The target is cell division protein ZapA from Thermodesulfobacteriota.

Target sequence: MKRLTIRFFDIDYVIKTDAQEDYVQKIASFIEDKVREISKVESSIVVPRSFLLAMLKITDDYFRVEKDFEEFKDRAEERSNRLLQILESSLKENESFSSGDGTRREEFGTEELEDSFKHR

Starting antibody Fv, with each chain numbered sequentially: VH: QVQLVQSGPEVKKPGTSMKISCKASGFIFSDYSIQWVRQARGQRLEWIGWIDPESGETNYAQKFQERVTITRDMSTSTAYMELSSLRSEDTAVYYCAAKRKGPSGFRYWGQGTLVTVSS VL: DIQMTQSPSSLSASVGDRVTITCRASQSVFSKLNWYQQKPGRAPKLLIYAAFRLASGVPSRFSGSGSGTDFTLTISSLQPEDFATYYCQQYSSYPSTFGQGTKLEIK

The two are predicted to dock like this:
């Protein structure tokens, strides 16, 4: 934990955090912009330190959840695409073996999914 | 893999219309708005408009309002942009892009479609 | 319409350099600013959204800062693959508008 000086609506606040100073200041500026979208503020606003800390924490939590969710979606999309590539490769291999134009006419005697992914 | 695949290049005469398709795959089509942007040679990117695939709602830049129509087909996960009354100034590469709803940018981009308008 | 002006229009730099590109809006866009990278013949690639948020899969050497009218894209240590044209985009008001671009070339 270290002490950082963060500027919010032209007022300096000292806070204790493990986060990087430039990141915390960027969050504070993001919150300023949100306030300005809602109302026209031209001068300094003094808020209780606890309100600023809560807003910083809520905003940081939001960004962390957003990033985690985006990374989760990316992994899910990547895994789906890998599965599609595997299936497409298996289908091409089966076409190569079945004169190229075969329908899925065959029922193998018992083909265990765990044993083989051969779709020939 | 996430893809936006656009229809191929077109050569058009002035006064005609063009229509570009943008087929999405590898992501949930309804979670993104589909954005349309063009870029003339050596020029900056120019925003044309968007469609929300879920609702069908559109928003167009005023410059294009009278000439552009953006549509989608949910069953094929495909968006379309039609620009009518073509002029030589409409010669550009046209892109579709996907923007996740919320505070985000244009995350996924199509490969671009060159449209050439000449007599 | 909100006009976006980038500076410089072009820049020469060496691998390993710290590079800074600026973008100025004609009126406040708050934090509603994106940065894109574009290589010749390719579609743009999203780098930064919401003025400072790094897009998924983008190297940490890229960073964004600023709010209101003045914004900066920084590359902390330039890599060979970073030679491209960079665009800012505001999405605060319609129509969304882009800067004219900054071309980053090898020295």

All structures and binding changes described here are computational predictions, and none has been checked by experiment.

Trial 1 combines VH Arg100Thr in CDR-H3 with VL Phe52Lys in CDR-L2. The starting design, which is the first incumbent, cannot be placed reliably on ZapA, so neither old residue has assignable contacts. The variant is predicted to bind more weakly and is dropped. It removes a positive charge from one loop and swaps an aromatic ring for a charge in another, but its placement is also uncertain, and the two effects cannot be separated.

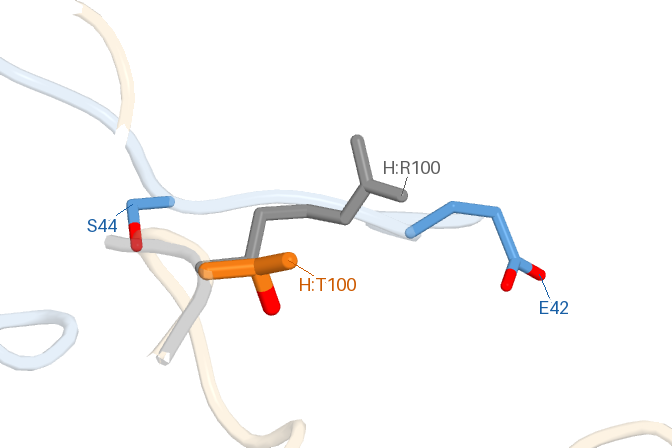
VH Arg100Thr near target Glu42 and Ser44, with the old binder laid onto the new pose, the old side chain in gray, the new in orange and target residues in blue. Throughout, dashed lines are the polar contacts of just the one model drawn; a bond that most other predictions lack is treated as absent in the text.

Trial 2 makes VL Phe52Ser alone, replacing a large ring of unknown contacts with a small polar group. The mutation is predicted to be harmful. No dependable pose emerges, although the result suggests that the phenylalanine offers something serine cannot.

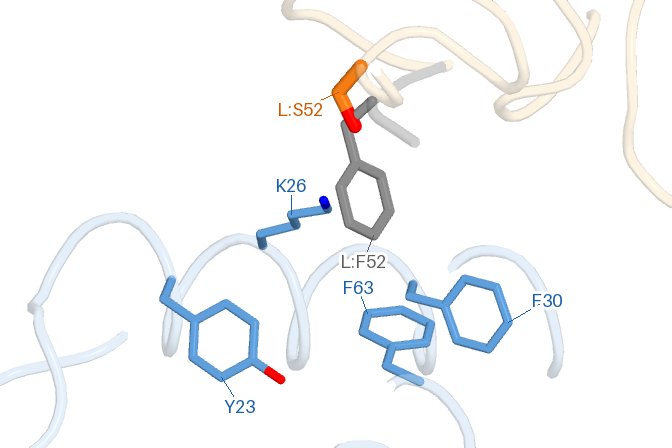
VL Phe52Ser with target Tyr23, Lys26, Phe30 and Phe63.

Trial 3 tests VL Lys32Arg in CDR-L1, where the lysine's partners are likewise unknown. Predicted binding weakens. Arginine keeps the charge in a broader, flatter group, but the modelled complex is too uncertain to explain the loss.

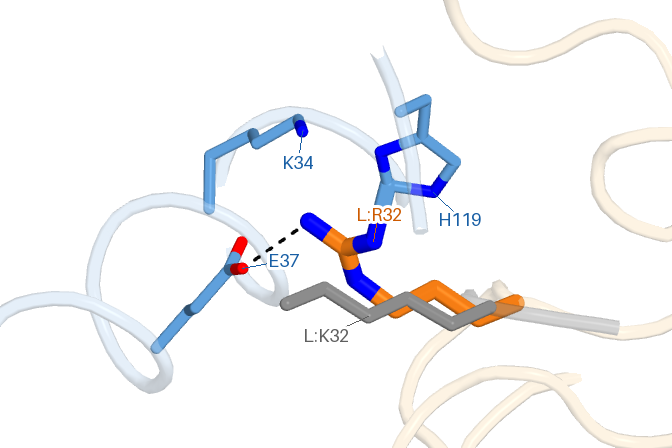
VL Lys32Arg with target Lys34, Glu37 and His119.

Trial 4 enlarges an aromatic residue of CDR-H1 through VH Tyr32Trp, again with no established contacts. This variant is predicted to bind more weakly. It gains bulk and loses a hydroxyl, and without a trustworthy structure either could be responsible.

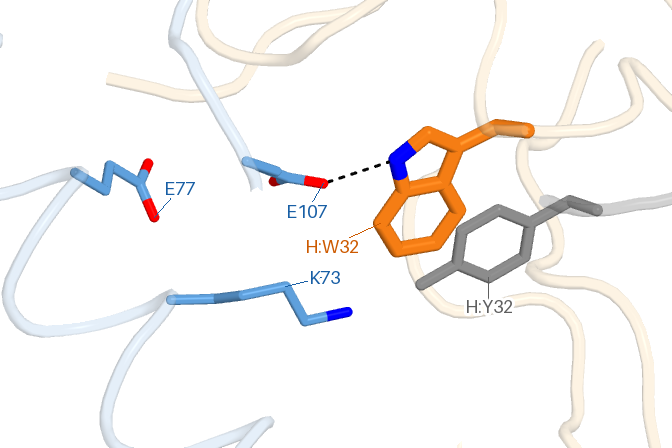
VH Tyr32Trp with target Lys73, Glu77 and Glu107.

Trial 5, VL Ser56Glu, puts a negative charge in CDR-L2 in place of a serine whose partners are undefined. The mutation is predicted to be harmful, for reasons the unresolved pose does not reveal. The starting design remains the incumbent.

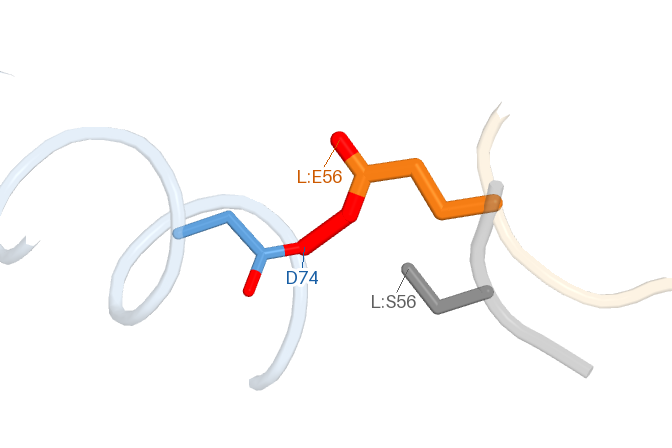
VL Ser56Glu with target Asp74.

Trial 6 pairs VH Gly26Tyr in CDR-H1 with VL Lys32Asn in CDR-L1, neither old residue having known contacts. The variant is predicted to bind much more tightly and becomes the incumbent. It also adopts a credible pose, in which VL Asn32 hydrogen-bonds to target Glu37 while VH Tyr26 makes no persistent contact. A neutral amide may suit this surface better than lysine, or replacing glycine may steady CDR-H1. Because the mutations arrive together, neither can be given the credit.

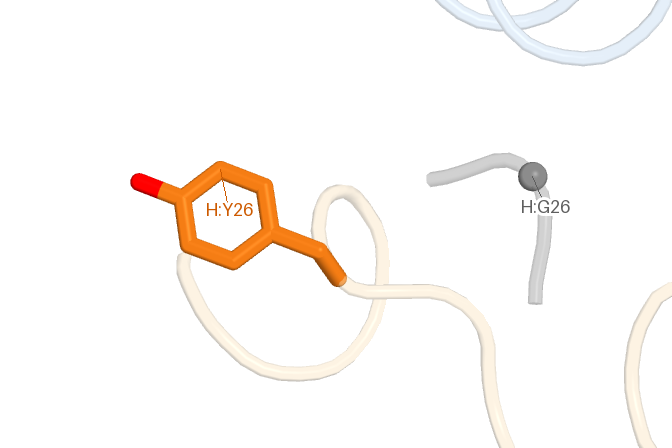
VH Gly26Tyr, with the old binder laid onto the new pose and no target residue near enough to draw.

Trial 7 combines VH Asp31Gly in CDR-H1 with VL Phe30Trp in CDR-L1. The aspartate rests against target Phe69 and forms a salt bridge with target Lys73, while the phenylalanine lies against target Asp33, Arg36 and Glu37. The pair is predicted to be very harmful. Tryptophan keeps the same neighbours, but glycine loses touch with the target. VL Ser31 also loses its packing, and VL Arg53 its hydrogen bond to the backbone of target Phe63. The missing salt bridge is a plausible cause, though the larger ring may also disturb CDR-L1.

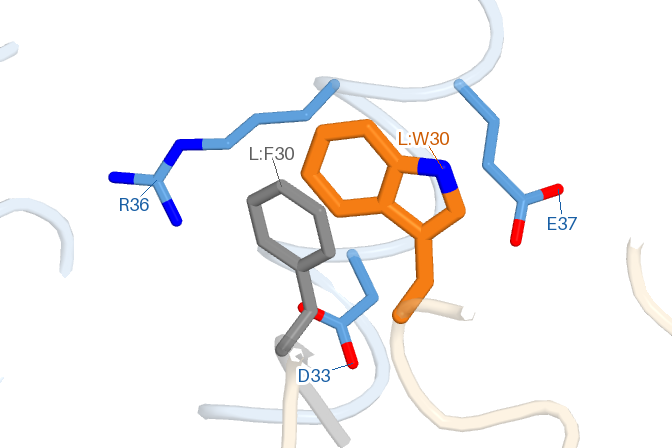
VL Phe30Trp with target Asp33, Arg36 and Glu37.

Trial 8 joins VH Ile28Glu, at a CDR-H1 position with no lasting target contact, to VL Phe30His, which changes the ring lying on target Asp33, Arg36 and Glu37. Binding is predicted to be much weaker. The variant no longer settles into a reliable pose. Histidine may pack less well, or the added glutamate may be repelled by this acid-rich target.

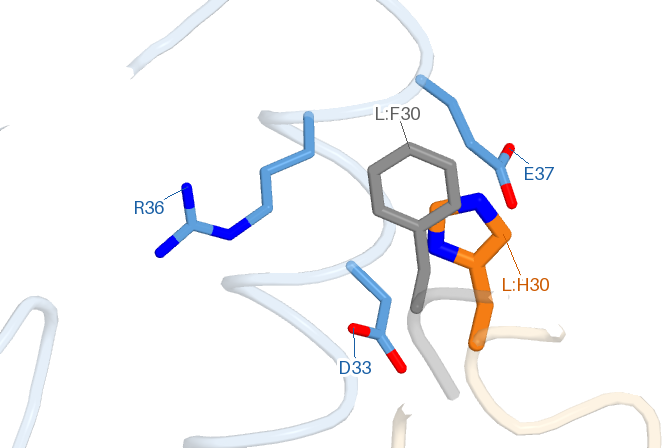
VL Phe30His with target Asp33, Arg36 and Glu37.

Trial 9 makes VH Arg107Lys in CDR-H3, where the arginine forms salt bridges with target Glu70 and Asp74. The mutation is predicted to be harmless but brings no gain, so the incumbent stays. Lysine only grazes Glu70, and the bridges disappear. They may contribute little overall, as often happens when pairing charges barely repays the cost of taking them out of water.

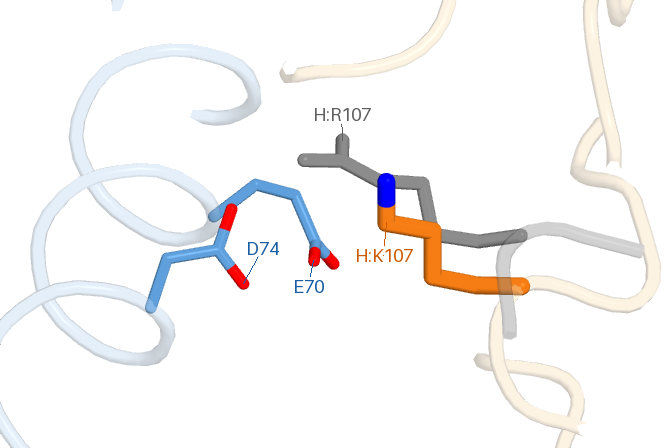
VH Arg107Lys with target Glu70 and Asp74.

Trial 10 tests VL Ser31His in CDR-L1. The serine sits against target Phe30 and Asp33 and hydrogen-bonds to Asp33 through both backbone and side chain. The variant is predicted to bind more tightly and becomes the incumbent. Histidine preserves those bonds and packs against target Ser29 and Phe30, although VL Asn32 loses its bond to target Glu37. The likely advantage is a ring that covers more of the helix while still doing the serine's polar job.

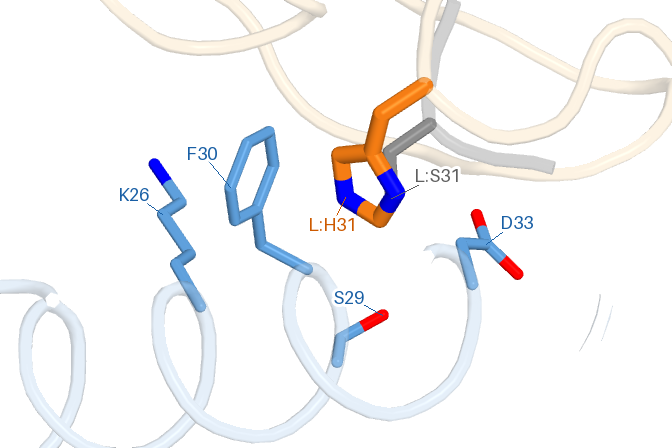
VL Ser31His with target Lys26, Ser29, Phe30 and Asp33.

Trial 11 makes VH Phe27Asn in CDR-H1, where the old residue engages the target only through a hydrogen bond from its backbone to Lys73. The mutation is predicted to be helpful and is carried forward. Asparagine retains that bond, packs against Lys73, and hydrogen-bonds to both its side chain and its backbone. The amide appears to use polar partners that a phenyl ring cannot, outweighing the loss of the bond between VL Arg53 and the backbone of target Phe63.

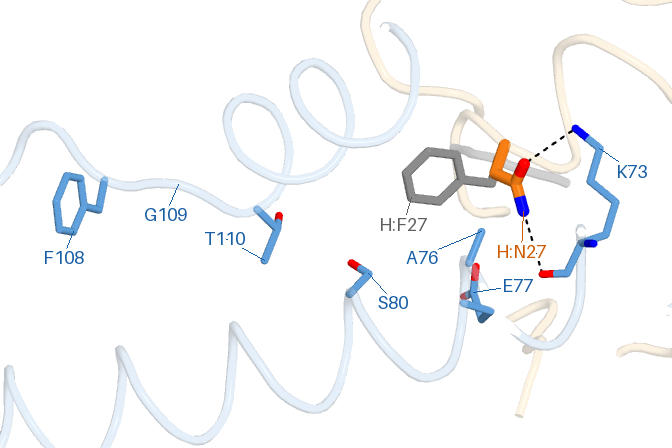
VH Phe27Asn with target residues including Lys73, Ala76, Glu77 and Ser80.

Trial 12 introduces VH Tyr26Glu, replacing a ring that only brushes target Glu114 and Lys118. Predicted binding is essentially unchanged, and the incumbent keeps its tyrosine. Glutamate finds no stable partner, and VH Ile28 takes over from VH Val2 in packing against target Glu77. The tyrosine ring therefore seems dispensable.

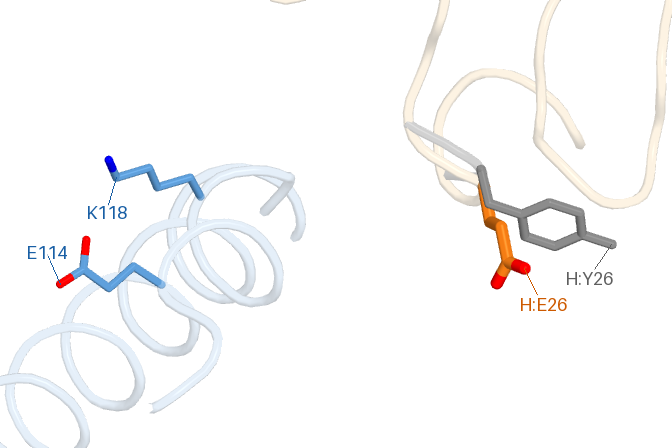
VH Tyr26Glu with target Glu114 and Lys118.

Trial 13 repeats VH Tyr26Glu and adds VH Asp31Trp. The tyrosine is peripheral, while the aspartate lies against target Phe69 and Lys73 and pairs with the lysine's charge. The variant is predicted to bind more weakly. Tryptophan touches Phe69 but not Lys73, VH Asn27 loses its backbone bond to Lys73, and VH Tyr32 comes away from Phe69. New hydrogen bonds from VL Arg53 and Ser56 apparently do not compensate. Since Tyr26Glu alone is predicted to be harmless, Asp31Trp is the probable cause, consistent with the loss seen when trial 7 removes the same aspartate.

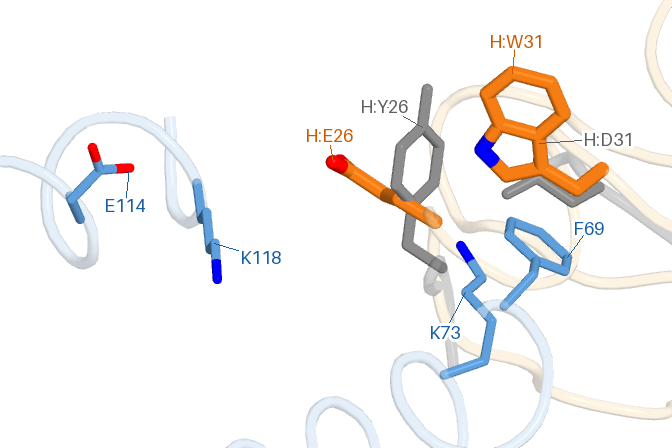
VH Asp31Trp and VH Tyr26Glu with target Phe69, Lys73, Glu114 and Lys118.

Trial 14, VL Phe52Tyr, adds a hydroxyl to the CDR-L2 ring that nestles among target Tyr23, Lys26, Phe30 and Phe63. The mutation is predicted to be very harmful. The variant cannot be placed with confidence, so its contacts are unknown. A reasonable inference is that this largely aromatic patch offers the hydroxyl too little room or no hydrogen-bond partner.

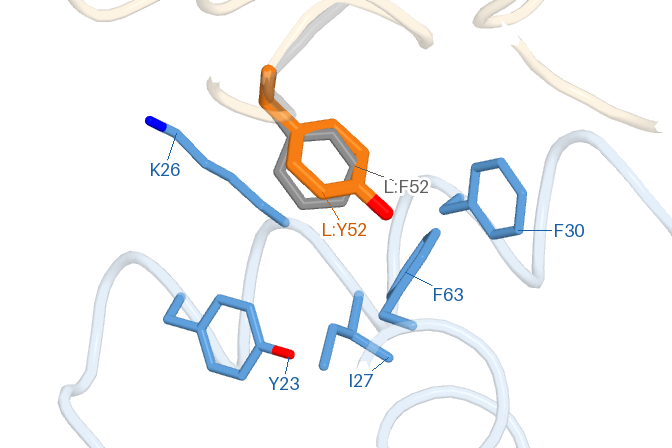
VL Phe52Tyr laid onto the incumbent's pose, with target Tyr23, Lys26, Ile27, Phe30 and Phe63.

Trial 15, VL Phe52Val, replaces the same ring in the same patch with a small branched side chain. The variant is predicted to bind much more weakly, and again no reliable pose remains. Valine is nonpolar but probably too short to span the patch. Together with the serine and tyrosine results, this points to a need for both the shape and the nonpolar character of phenylalanine.

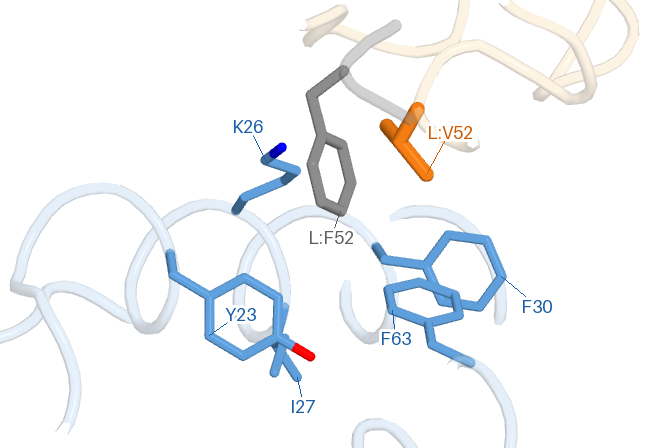
VL Phe52Val with target Tyr23, Lys26, Ile27, Phe30 and Phe63.

Trial 16 combines VH Asn27Gly with VL Asn32Arg. The VH asparagine is hydrogen-bonded to target Lys73, whereas the VL asparagine now only skims target Glu37. Predicted binding is much weaker. The pose shifts, glycine retains just a glancing contact with target Glu77, and VH Asp31 and Tyr32 leave target Phe69. Arginine forms a salt bridge with Glu37 but also approaches the positive charge of target Lys34. That repulsion would fit trials 3 and 6, though losing the bonds to Lys73 could matter as much.

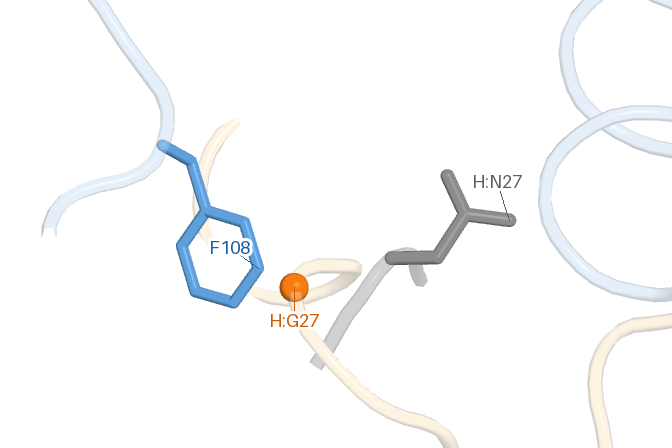
VH Asn27Gly near target Phe108, with the old binder laid onto the new pose.

Trial 17 makes VH Tyr26Leu, exchanging the ring that brushes target Glu114 and Lys118 for an aliphatic group. The mutation is predicted to be harmless, with no gain, and is not adopted. Leucine makes no sustained contact, and a hydrogen bond from VH Asn27 to target Lys73 is lost at no evident cost. Tyrosine, glutamate and leucine thus serve about equally here, which leaves open whether simply replacing glycine helps in trial 6.

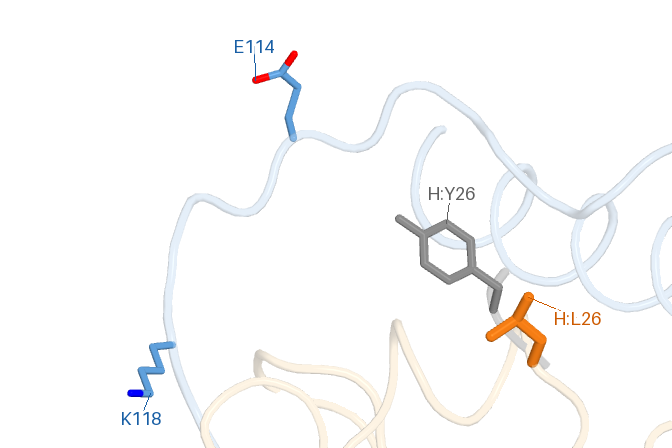
VH Tyr26Leu with target Glu114 and Lys118.

The best design is the incumbent from trial 11, carrying VH Gly26Tyr, VH Phe27Asn, VL Ser31His and VL Lys32Asn. It is predicted to bind much more tightly than the start, with moderate confidence in the modelled interface.

Final sequence: VH: QVQLVQSGPEVKKPGTSMKISCKASYNIFSDYSIQWVRQARGQRLEWIGWIDPESGETNYAQKFQERVTITRDMSTSTAYMELSSLRSEDTAVYYCAAKRKGPSGFRYWGQGTLVTVSS VL: DIQMTQSPSSLSASVGDRVTITCRASQSVFHNLNWYQQKPGRAPKLLIYAAFRLASGVPSRFSGSGSGTDFTLTISSLQPEDFATYYCQQYSSYPSTFGQGTKLEIK

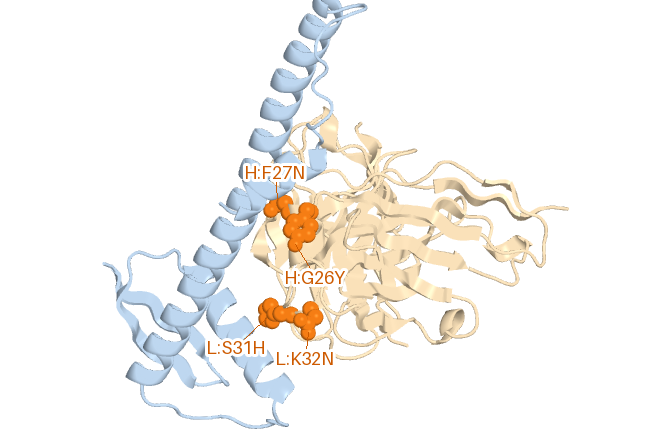
The whole final complex, with the target in pale blue, the binder in pale orange and side chains that differ from the start as orange spheres.

The predictions favor a binder that meets the helices of ZapA with rings on one side and polar groups on the other. In VL, they favor phenylalanine at position 52 against target Tyr23, Lys26, Phe30 and Phe63, a patch also touched by VL Arg53 and VH Pro103. Beside it, histidine at VL 31 combines packing with hydrogen bonds to target Asp33. Phenylalanine at VL 30 and neutral asparagine at VL 32 also appear preferable, though that evidence comes mainly from paired mutations.

In VH, the predictions favor surrounding target Phe69 and Lys73 with an amide at position 27, an acid at 31 and tyrosine at 32. VH Arg100 forms salt bridges with target Glu66 and Glu70, but is never tested alone. VH 26 accepts varied side chains, and VH 107 accepts lysine. The changes to avoid, on these predictions, are shrinking or adding polarity to VL Phe52, placing arginine at VL 32, enlarging VH Tyr32, and stripping away the polar partners of target Lys73.